Engineer: The target is an RWD domain-containing protein from the ananassae subgroup, possibly just one domain of it: MNHETVQKSDAKMRSSELRTLEILGYPVRIVQSEPRFKVEVIVKSSNFDQVGSPDPRVGCTLLFTCPDQYPQAPPTVRIVKKRNFPDFLDLLMLTEFGRLKGSGRGRQQIVRMVTKARALVEQMARQMKKELRLFQDAEELDVL

The starting nanobody, numbered sequentially along its chain, is: EVQLVESGGGLVQAGGSLRLSCVASGITVSKSDLAWYRQPPGNERDWVATIAGRYILYADSVKGRFTVSRDNAKNTLYLQMNSLEPEDTATYYCWDFGNKIWGQGTLVTVSS

Here is the predicted structure of the unmutated complex.
Amino acid sequence: MNHETVQKSDAKMRSSELRTLEILGYPVRIVQSEPRFKVEVIVKSSNFDQVGSPDPRVGCTLLFTCPDQYPQAPPTVRIVKKRNFPDFLDLLMLTEFGRLKGSGRGRQQIVRMVTKARALVEQMARQMKKELRLFQDAEELDVL
Amino acid sequence: EVQLVESGGGLVQAGGSLRLSCVASGITVSKSDLAWYRQPPGNERDWVATIAGRYILYADSVKGRFTVSRDNAKNTLYLQMNSLEPEDTATYYCWDFGNKIWGQGTLVTVSS
């Protein structure tokens, strides 16, 4: 496969993957097309946009940098713009991304990483919600 | 010097249960962010569960079957594994996020 044909196929696969993310409800922003393709994907807990909710919102932005050979080579990923995002979650998420790179060569790896991140973010939000409710119940005894 | 020592692995039939232990020294389990990972034969290590403060997170594959807990008096992290399946066969490792230290591992084999 010549260089031009390979690059056109890879660009089509990237565009299809980003549309899939948008259909799944993730905000996507292309940061850079050259010299390397960079894209940001926002990952938020389900309660993030609930107006007036006291529940903790957990979120981050995943910054993907795609090599020229993506999806044959994995992207690099950074976790940025973290909200309510403890240090252990950062390490856990990066470890899980590393595992997905090994199994995802030639396939849509960004969608898989975003989906994993969403599951972890949602679990974290549920745990923080339980802790906050216990604390607020104790404080409400004083108010009432 | 931080050390994590796993134990409790063995051979068990599908549907059975095991409890793994991770005895820590050089850290205080109640104040540490800790996890269980597993490495199936010929595969990479997979995350199983994390306990950090009051937060407990599980991989989707083990939710409802595995429970992580602590015994602070024994400075020990536990993994209770129920409804075991052959796919749970792996070497199980304890992990400390703060010091980035692995234990030596304990082998769990689940037979059909």
């Amino acid at each position: 496969m010549n260089h031009e044909t390979v690059q056109k196929s890879d660009a089509k696969m990237r565009s299809s993957e980003l549309r899939t993310l948008e259909i799944l409800g993730y905000p996507v922003r292309i940061v850079q097309s050259e010299p390397r393709f960079k894209v940001e994907v926002i990952v938020k807990s389900s309660n993030f946009d609930q107006v007036g909710s006291p529940d903790p919102r957990v979120g981050c932005t995943l910054l993907f940098t795609c090599p020229d050979q993506y999806p044959q080579a994995p992207p690099t990923v950074r976790i940025v713009k973290k909200r309510n995002f403890p240090d252990f979650l950062d390490l856990l998420m990066l470890t899980e991304f590393g595992r997905l790179k090994g199994s995802g060569r030639g396939r849509q790896q960004i969608v898989r990483m975003v989906t994993k991140a969403r599951a972890l973010v949602e679990q974290m939000a549920r745990q923080m919600k339980k802790e906050l409710r216990l604390f607020q119940d104790a404080e409400e005894l004083d108010v009432l | 010097e931080v050390q994590l020592v796993e134990s409790g692995g063995g051979l068990v039939q599908a549907g059975g249960s095991l409890r793994l232990s991770c005895v820590a020294s050089g850290i205080t389990v109640s104040k540490s962010d800790l996890a269980w990972y597993r490495q199936p034969p010929g595969n990479e290590r997979d995350w199983v569960a994390t306990i950090a403060g009051r937060y407990i997170l599980y991989a989707d594959s083990v939710k409802g079957r595995f429970t992580v807990s602590r015994d602070n008096a024994k400075n020990t992290l536990y993994l209770q594994m129920n409804s075991l399946e052959p796919e749970d066969t792996a070497t199980y490792y304890c992990w400390d996020f703060g010091n980035k230290i692995w234990g030596q591992g304990t082998l769990v084999t689940v037979s059909s």

Analyst: All structures and binding effects here are computed, not measured.

Engineer: What does glutamate in place of the nanobody's Thr50, in CDR2, do?

Analyst: Predicted affinity is much lower. Thr50 rests against the target's Phe88, whereas the variant cannot be placed reliably. A longer, charged side chain probably suits that aromatic neighbor poorly.

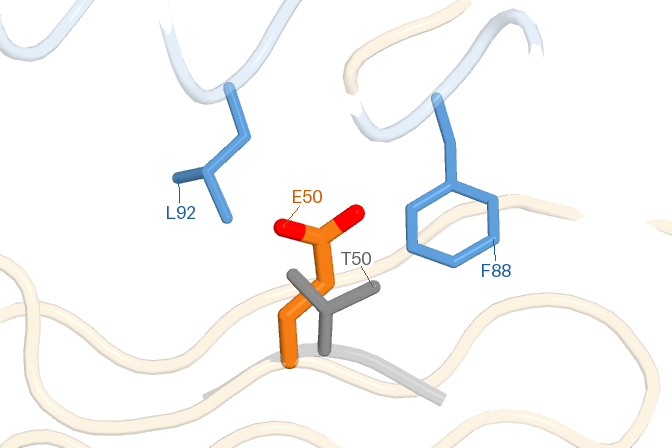
Glutamate (new, orange) in place of Thr50 (old, gray), with the target's Phe88 and Leu92 (blue). The close-ups each come from a single predicted structure, whose polar contacts are dashed; the description keeps to bonds found in a majority of the models.

Engineer: And methionine in place of Ala52, also in CDR2?

Analyst: That is computed to be strongly unfavorable. Ala52 also touches the target's Phe88, and with methionine the binding arrangement becomes uncertain. Methionine is nonpolar, so crowding is the likelier problem.

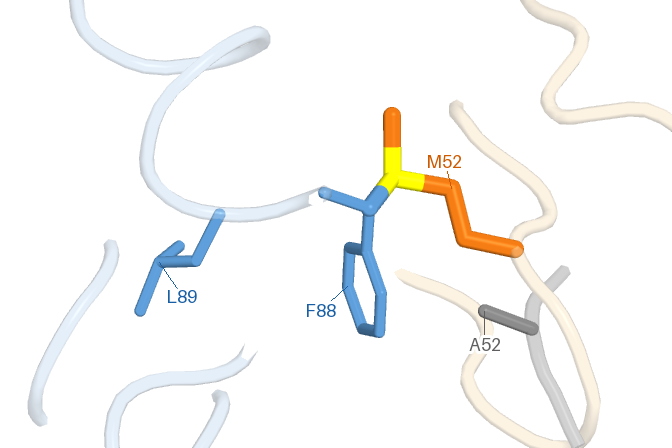
Methionine in place of Ala52, with the target's Phe88 and Leu89.

Engineer: What about asparagine in place of Ala52?

Analyst: It is expected to reduce affinity, though less than methionine, and again yields no dependable structure. Even an amide may be too large where alanine's methyl group meets the target's Phe88.

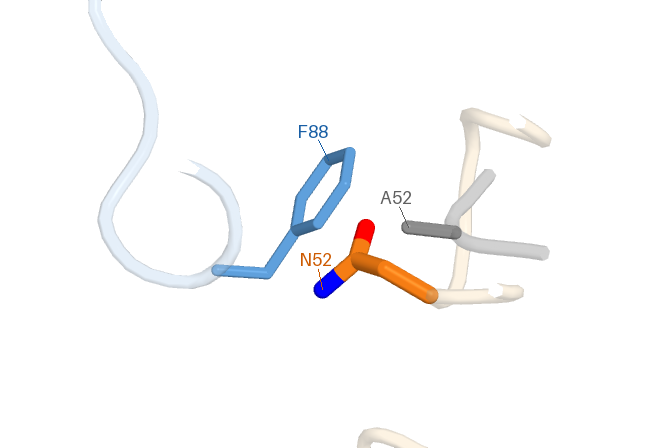
Asparagine in place of Ala52, with the target's Phe88.

Engineer: How does threonine in place of Asp33, in CDR1, fare?

Analyst: Predicted affinity is lower. Asp33 lies against the target's Phe88, while the variant's position is unclear. That contact doesn't explain a preference for aspartate.

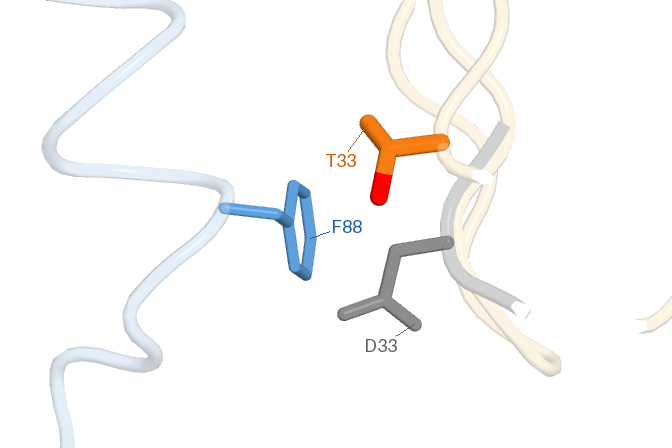
Threonine in place of Asp33, with the target's Phe88.

Engineer: Suppose we put tryptophan in place of Ala52?

Analyst: It is computed to be highly unfavorable, with no reliable fit. The order suggests that space beside the target's Phe88 is tight: asparagine costs something, and the larger methionine and tryptophan cost more. The starting design stays.

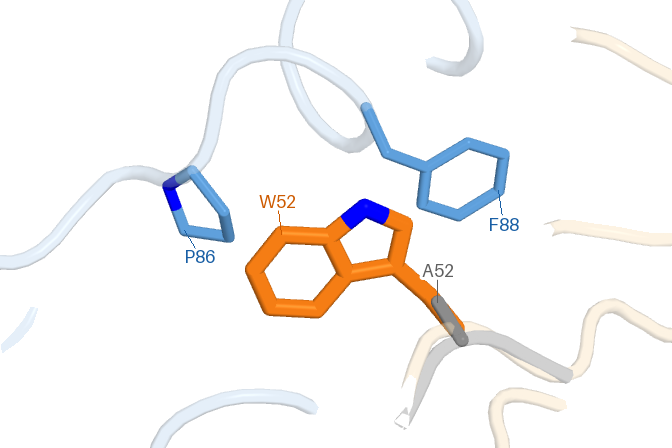
Tryptophan in place of Ala52, with the target's Pro86 and Phe88.

Engineer: What happens with isoleucine in place of Tyr55, in CDR2?

Analyst: Predicted affinity is higher, making this the best design so far. Tyr55 touches the target's Phe88, Met124, Gln127, Met128 and Glu131, hydrogen bonding to the last. Isoleucine keeps only Met124 and Gln127, and the nanobody's Leu57 loses Phe88. These losses don't explain the gain, though a compact nonpolar group may sit more comfortably on that helical surface.

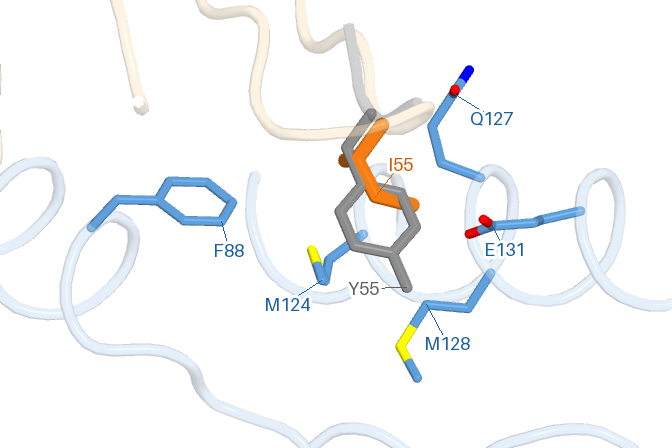
Isoleucine in place of Tyr55, with the target's Phe88, Met124, Gln127, Met128 and Glu131.

Engineer: Keeping Ile55, what about aspartate in place of Leu57 and phenylalanine in place of Tyr58, both in CDR2?

Analyst: The pair is expected to reduce affinity greatly. Beforehand, Leu57 touches the target's Gln123 and the Tyr58 backbone hydrogen bonds to it; afterward, the arrangement is uncertain. Phenylalanine keeps the same backbone, so the new charge is my suspect, but the effects aren't separated.

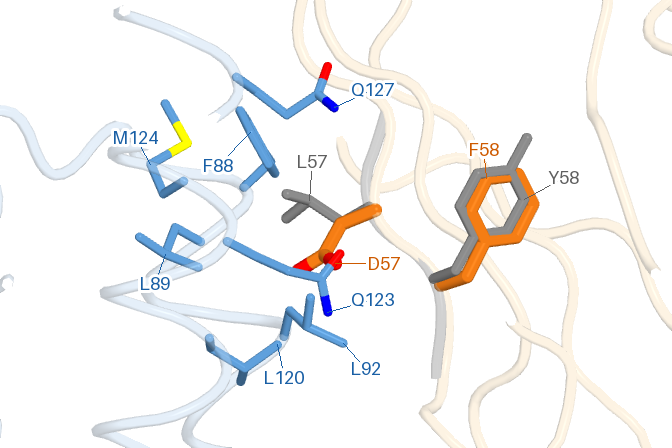
Aspartate in place of Leu57 and phenylalanine in place of Tyr58, laid onto the earlier design's pose, with target residues including Phe88, Gln123 and Met124.

Engineer: And asparagine in place of Asp33, with threonine in place of CDR2's Ile56?

Analyst: Predicted affinity is far lower. Asn33 still meets the target's Phe88, but Thr56 only grazes the target's Gln127, where Ile56 makes a backbone hydrogen bond. The nanobody's framework Tyr37 also loses the target's Thr95. Either substitution could be responsible.

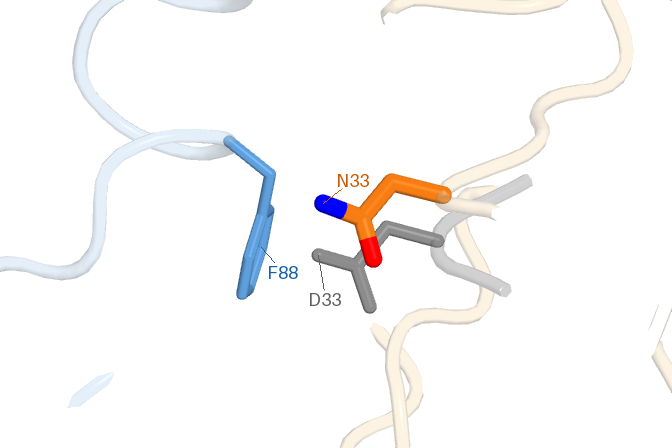
Asparagine in place of Asp33, with the target's Phe88.

Engineer: How about asparagine in place of Arg54, in CDR2, plus proline in place of Leu57?

Analyst: Together they are computed to be very unfavorable. Arg54 touches the target's Glu131 and Leu57 its Gln123, but the variant has no trustworthy placement. Proline may distort a stretch that binds through its backbone, although Asn54 could contribute.

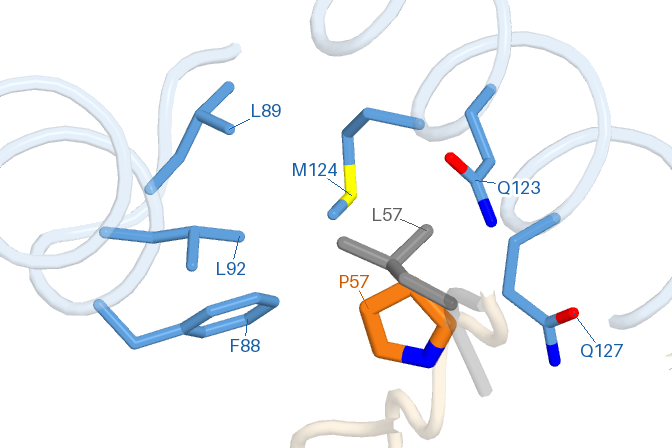
Proline in place of Leu57, with target residues including Phe88, Gln123 and Met124.

Engineer: What of methionine in place of Ile55, with asparagine in place of Tyr58?

Analyst: Predicted affinity is about the same, so Ile55 and Tyr58 stay. Met55 retains the target's Met124 and Gln127, and Asn58 keeps the backbone hydrogen bond to its Gln123. The nanobody's Leu57 regains the target's Phe88, while Arg54 loses Glu131. Both substitutions may be tolerated, or they may offset each other.

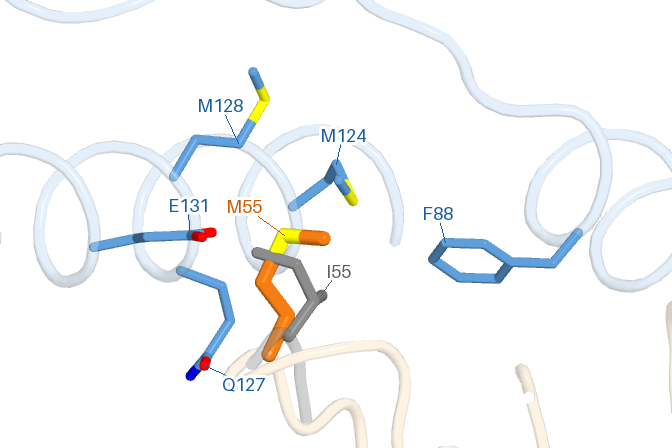
Methionine in place of Ile55, with target residues including Met124 and Gln127.

Engineer: And valine in place of Ile55?

Analyst: That is expected to reduce affinity. Valine reaches the same target residues, Met124 and Gln127, but is a carbon shorter and perhaps fills the space less well. With tyrosine also behind isoleucine, an intermediate size seems preferred.

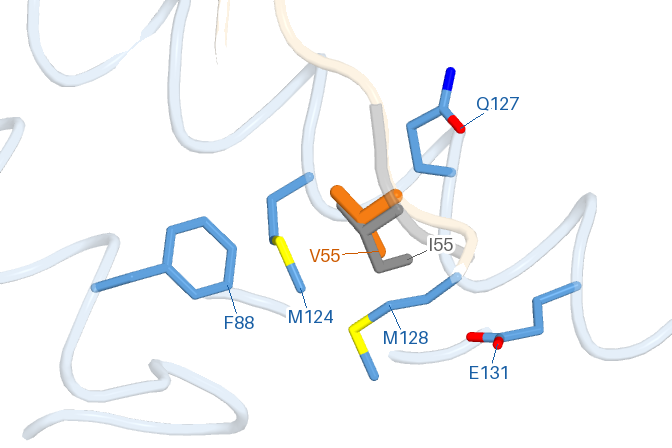
Valine in place of Ile55, with target residues including Met124 and Gln127.

Engineer: What does valine in place of Asp33 do?

Analyst: Predicted affinity is much lower. Val33 still touches the target's Phe88, but the nanobody's Tyr37 loses Thr95, and in CDR3, Phe97 loses Phe88 and Lys100 loses Leu91. Since threonine is also unfavorable, aspartate's charge or shape may help position the surrounding residues.

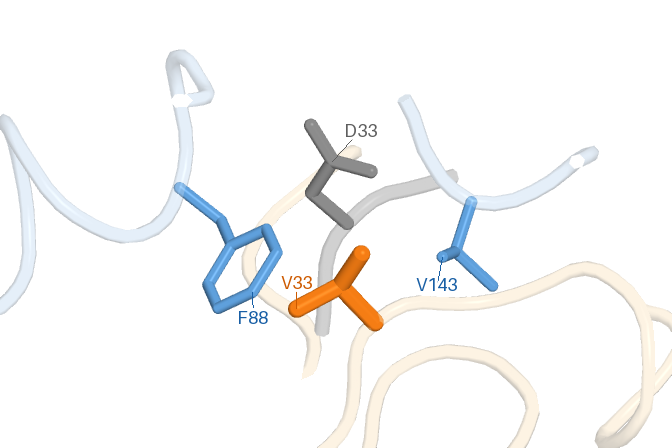
Valine in place of Asp33, with the target's Phe88 and Val143.

Engineer: How does glutamine in place of Ile56 compare?

Analyst: It is expected to enhance affinity, and joins Ile55 in the best design so far. The backbone hydrogen bond to the target's Gln127 persists, and the nanobody's Leu57 regains the target's Phe88. A polar, flexible side chain may help the loop settle, though Gln56 adds no contact itself.

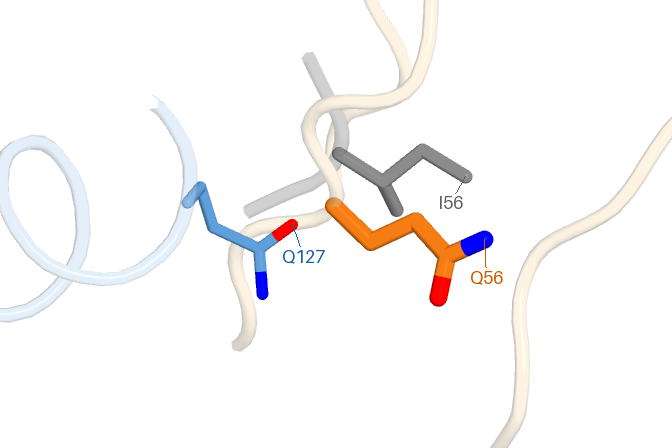
Glutamine in place of Ile56, with the target's Gln127.

Engineer: On that design, what about aspartate in place of Thr50 and arginine in place of Trp95, in CDR3?

Analyst: The combination is computed to be strongly unfavorable, leaving the binding arrangement unresolved. Thr50 normally meets the target's Phe88, and Trp95 just brushes its Leu91. Charges beside these nonpolar residues are plausibly costly, as with Glu50, but neither substitution is isolated.

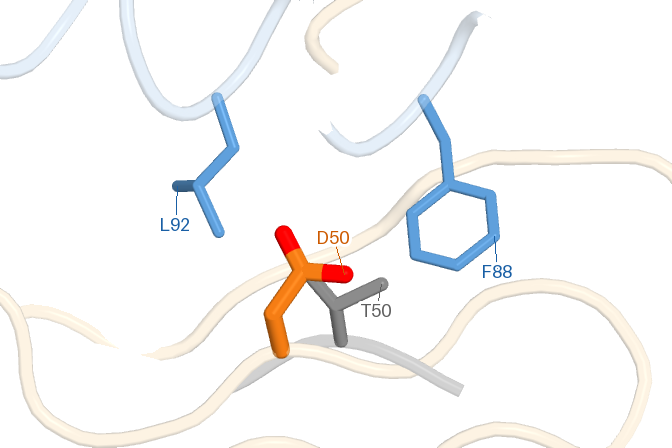
Aspartate in place of Thr50, with the target's Phe88 and Leu92.

Engineer: And tryptophan in place of Tyr58?

Analyst: Predicted affinity is essentially unchanged, so Tyr58 stays. Both hydrogen bond to the target's Gln123 through the backbone, which may explain why the side chain matters little.

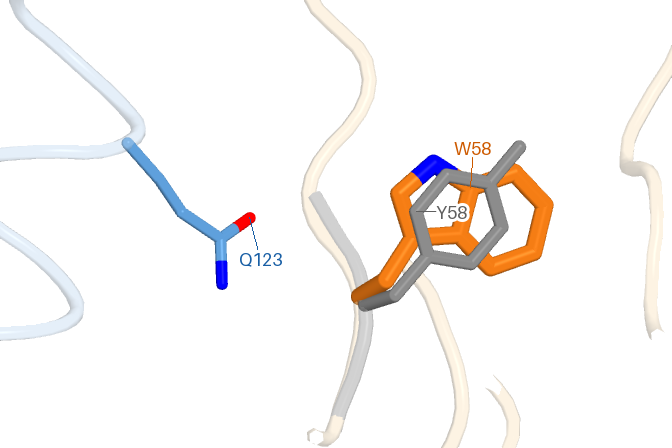
Tryptophan in place of Tyr58, with the target's Gln123.

Engineer: What about leucine in place of Arg54, with tyrosine in place of Phe97?

Analyst: The pair is computed to be favorable, and both enter the best design so far. Leu54 touches the target's Glu131 as arginine does, so a positive charge seems dispensable there. Tyr97 keeps an aromatic ring against the target's Phe88 and Leu91 but loses Leu92. The contacts don't explain the gain or show which substitution supplies it.

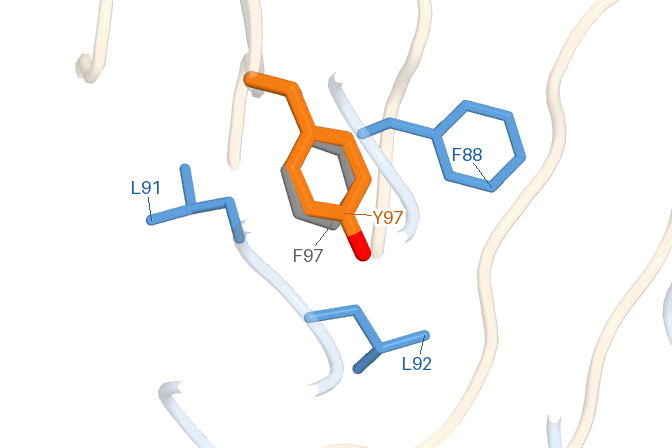
Tyrosine in place of Phe97, with the target's Phe88, Leu91 and Leu92.

Engineer: With those included, what does asparagine in place of Gln56 do?

Analyst: It is computed to be roughly neutral, so Gln56 stays. The backbone hydrogen bond to the target's Gln127 remains, and either amide seems to serve.

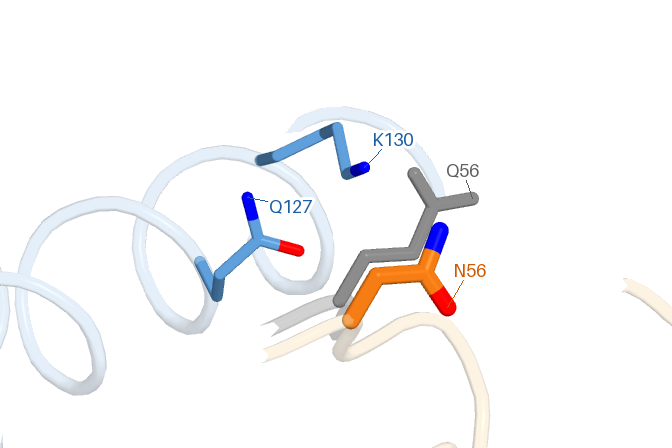
Asparagine in place of Gln56, with the target's Gln127 and Lys130.

Engineer: Which design is best overall?

Analyst: The one with Leu54, Ile55, Gln56 and Tyr97. Its predicted affinity is far higher than the starting design's, and its interface is modelled with confidence. Its sequence is: EVQLVESGGGLVQAGGSLRLSCVASGITVSKSDLAWYRQPPGNERDWVATIAGLIQLYADSVKGRFTVSRDNAKNTLYLQMNSLEPEDTATYYCWDYGNKIWGQGTLVTVSS

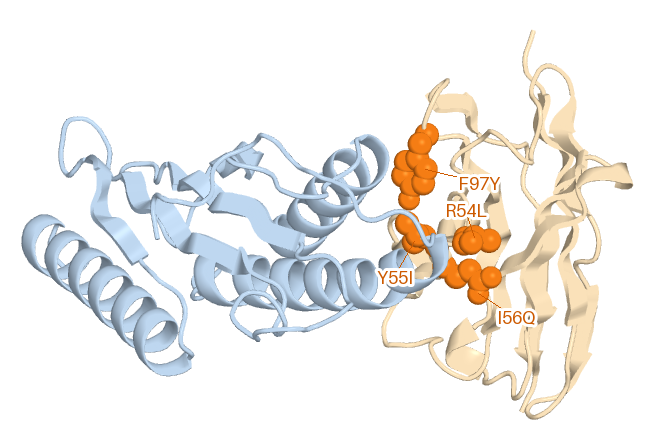
The final complex, target in pale blue and nanobody in pale orange, with side chains that differ from the start as orange spheres.

Engineer: So what does this target want from a binder?

Analyst: The predictions favor a close fit around the target's helical Phe88, made by the nanobody's Asp33, Thr50, Ala52, Leu57 and Tyr97. That means aspartate at 33, small uncharged side chains at 50 and 52, and an aromatic ring at 97, which joins Lys100 against the target's Leu91.

Along the target's Gln123 to Glu131, they favor a medium nonpolar side chain at nanobody position 55, an amide at 56 and leucine at 57, with leucine accepted at 54. Positions 56 and 58 hydrogen bond through the backbone, and 58 tolerates some variety.

The framework contacts go untested: Tyr37 meets the target's Thr95, Trp47 its Leu92, Glu96 and Leu120, and Asp46 forms a salt bridge with its Arg99. The nanobody's Lys63 remains near the target's like-charged Arg126.

The predictions argue against bulk at 52, acidic residues at 50, replacing Asp33 and shrinking Ile55 to valine. On evidence from paired substitutions only, they also discourage aspartate or proline at 57, threonine at 56 and arginine at 95.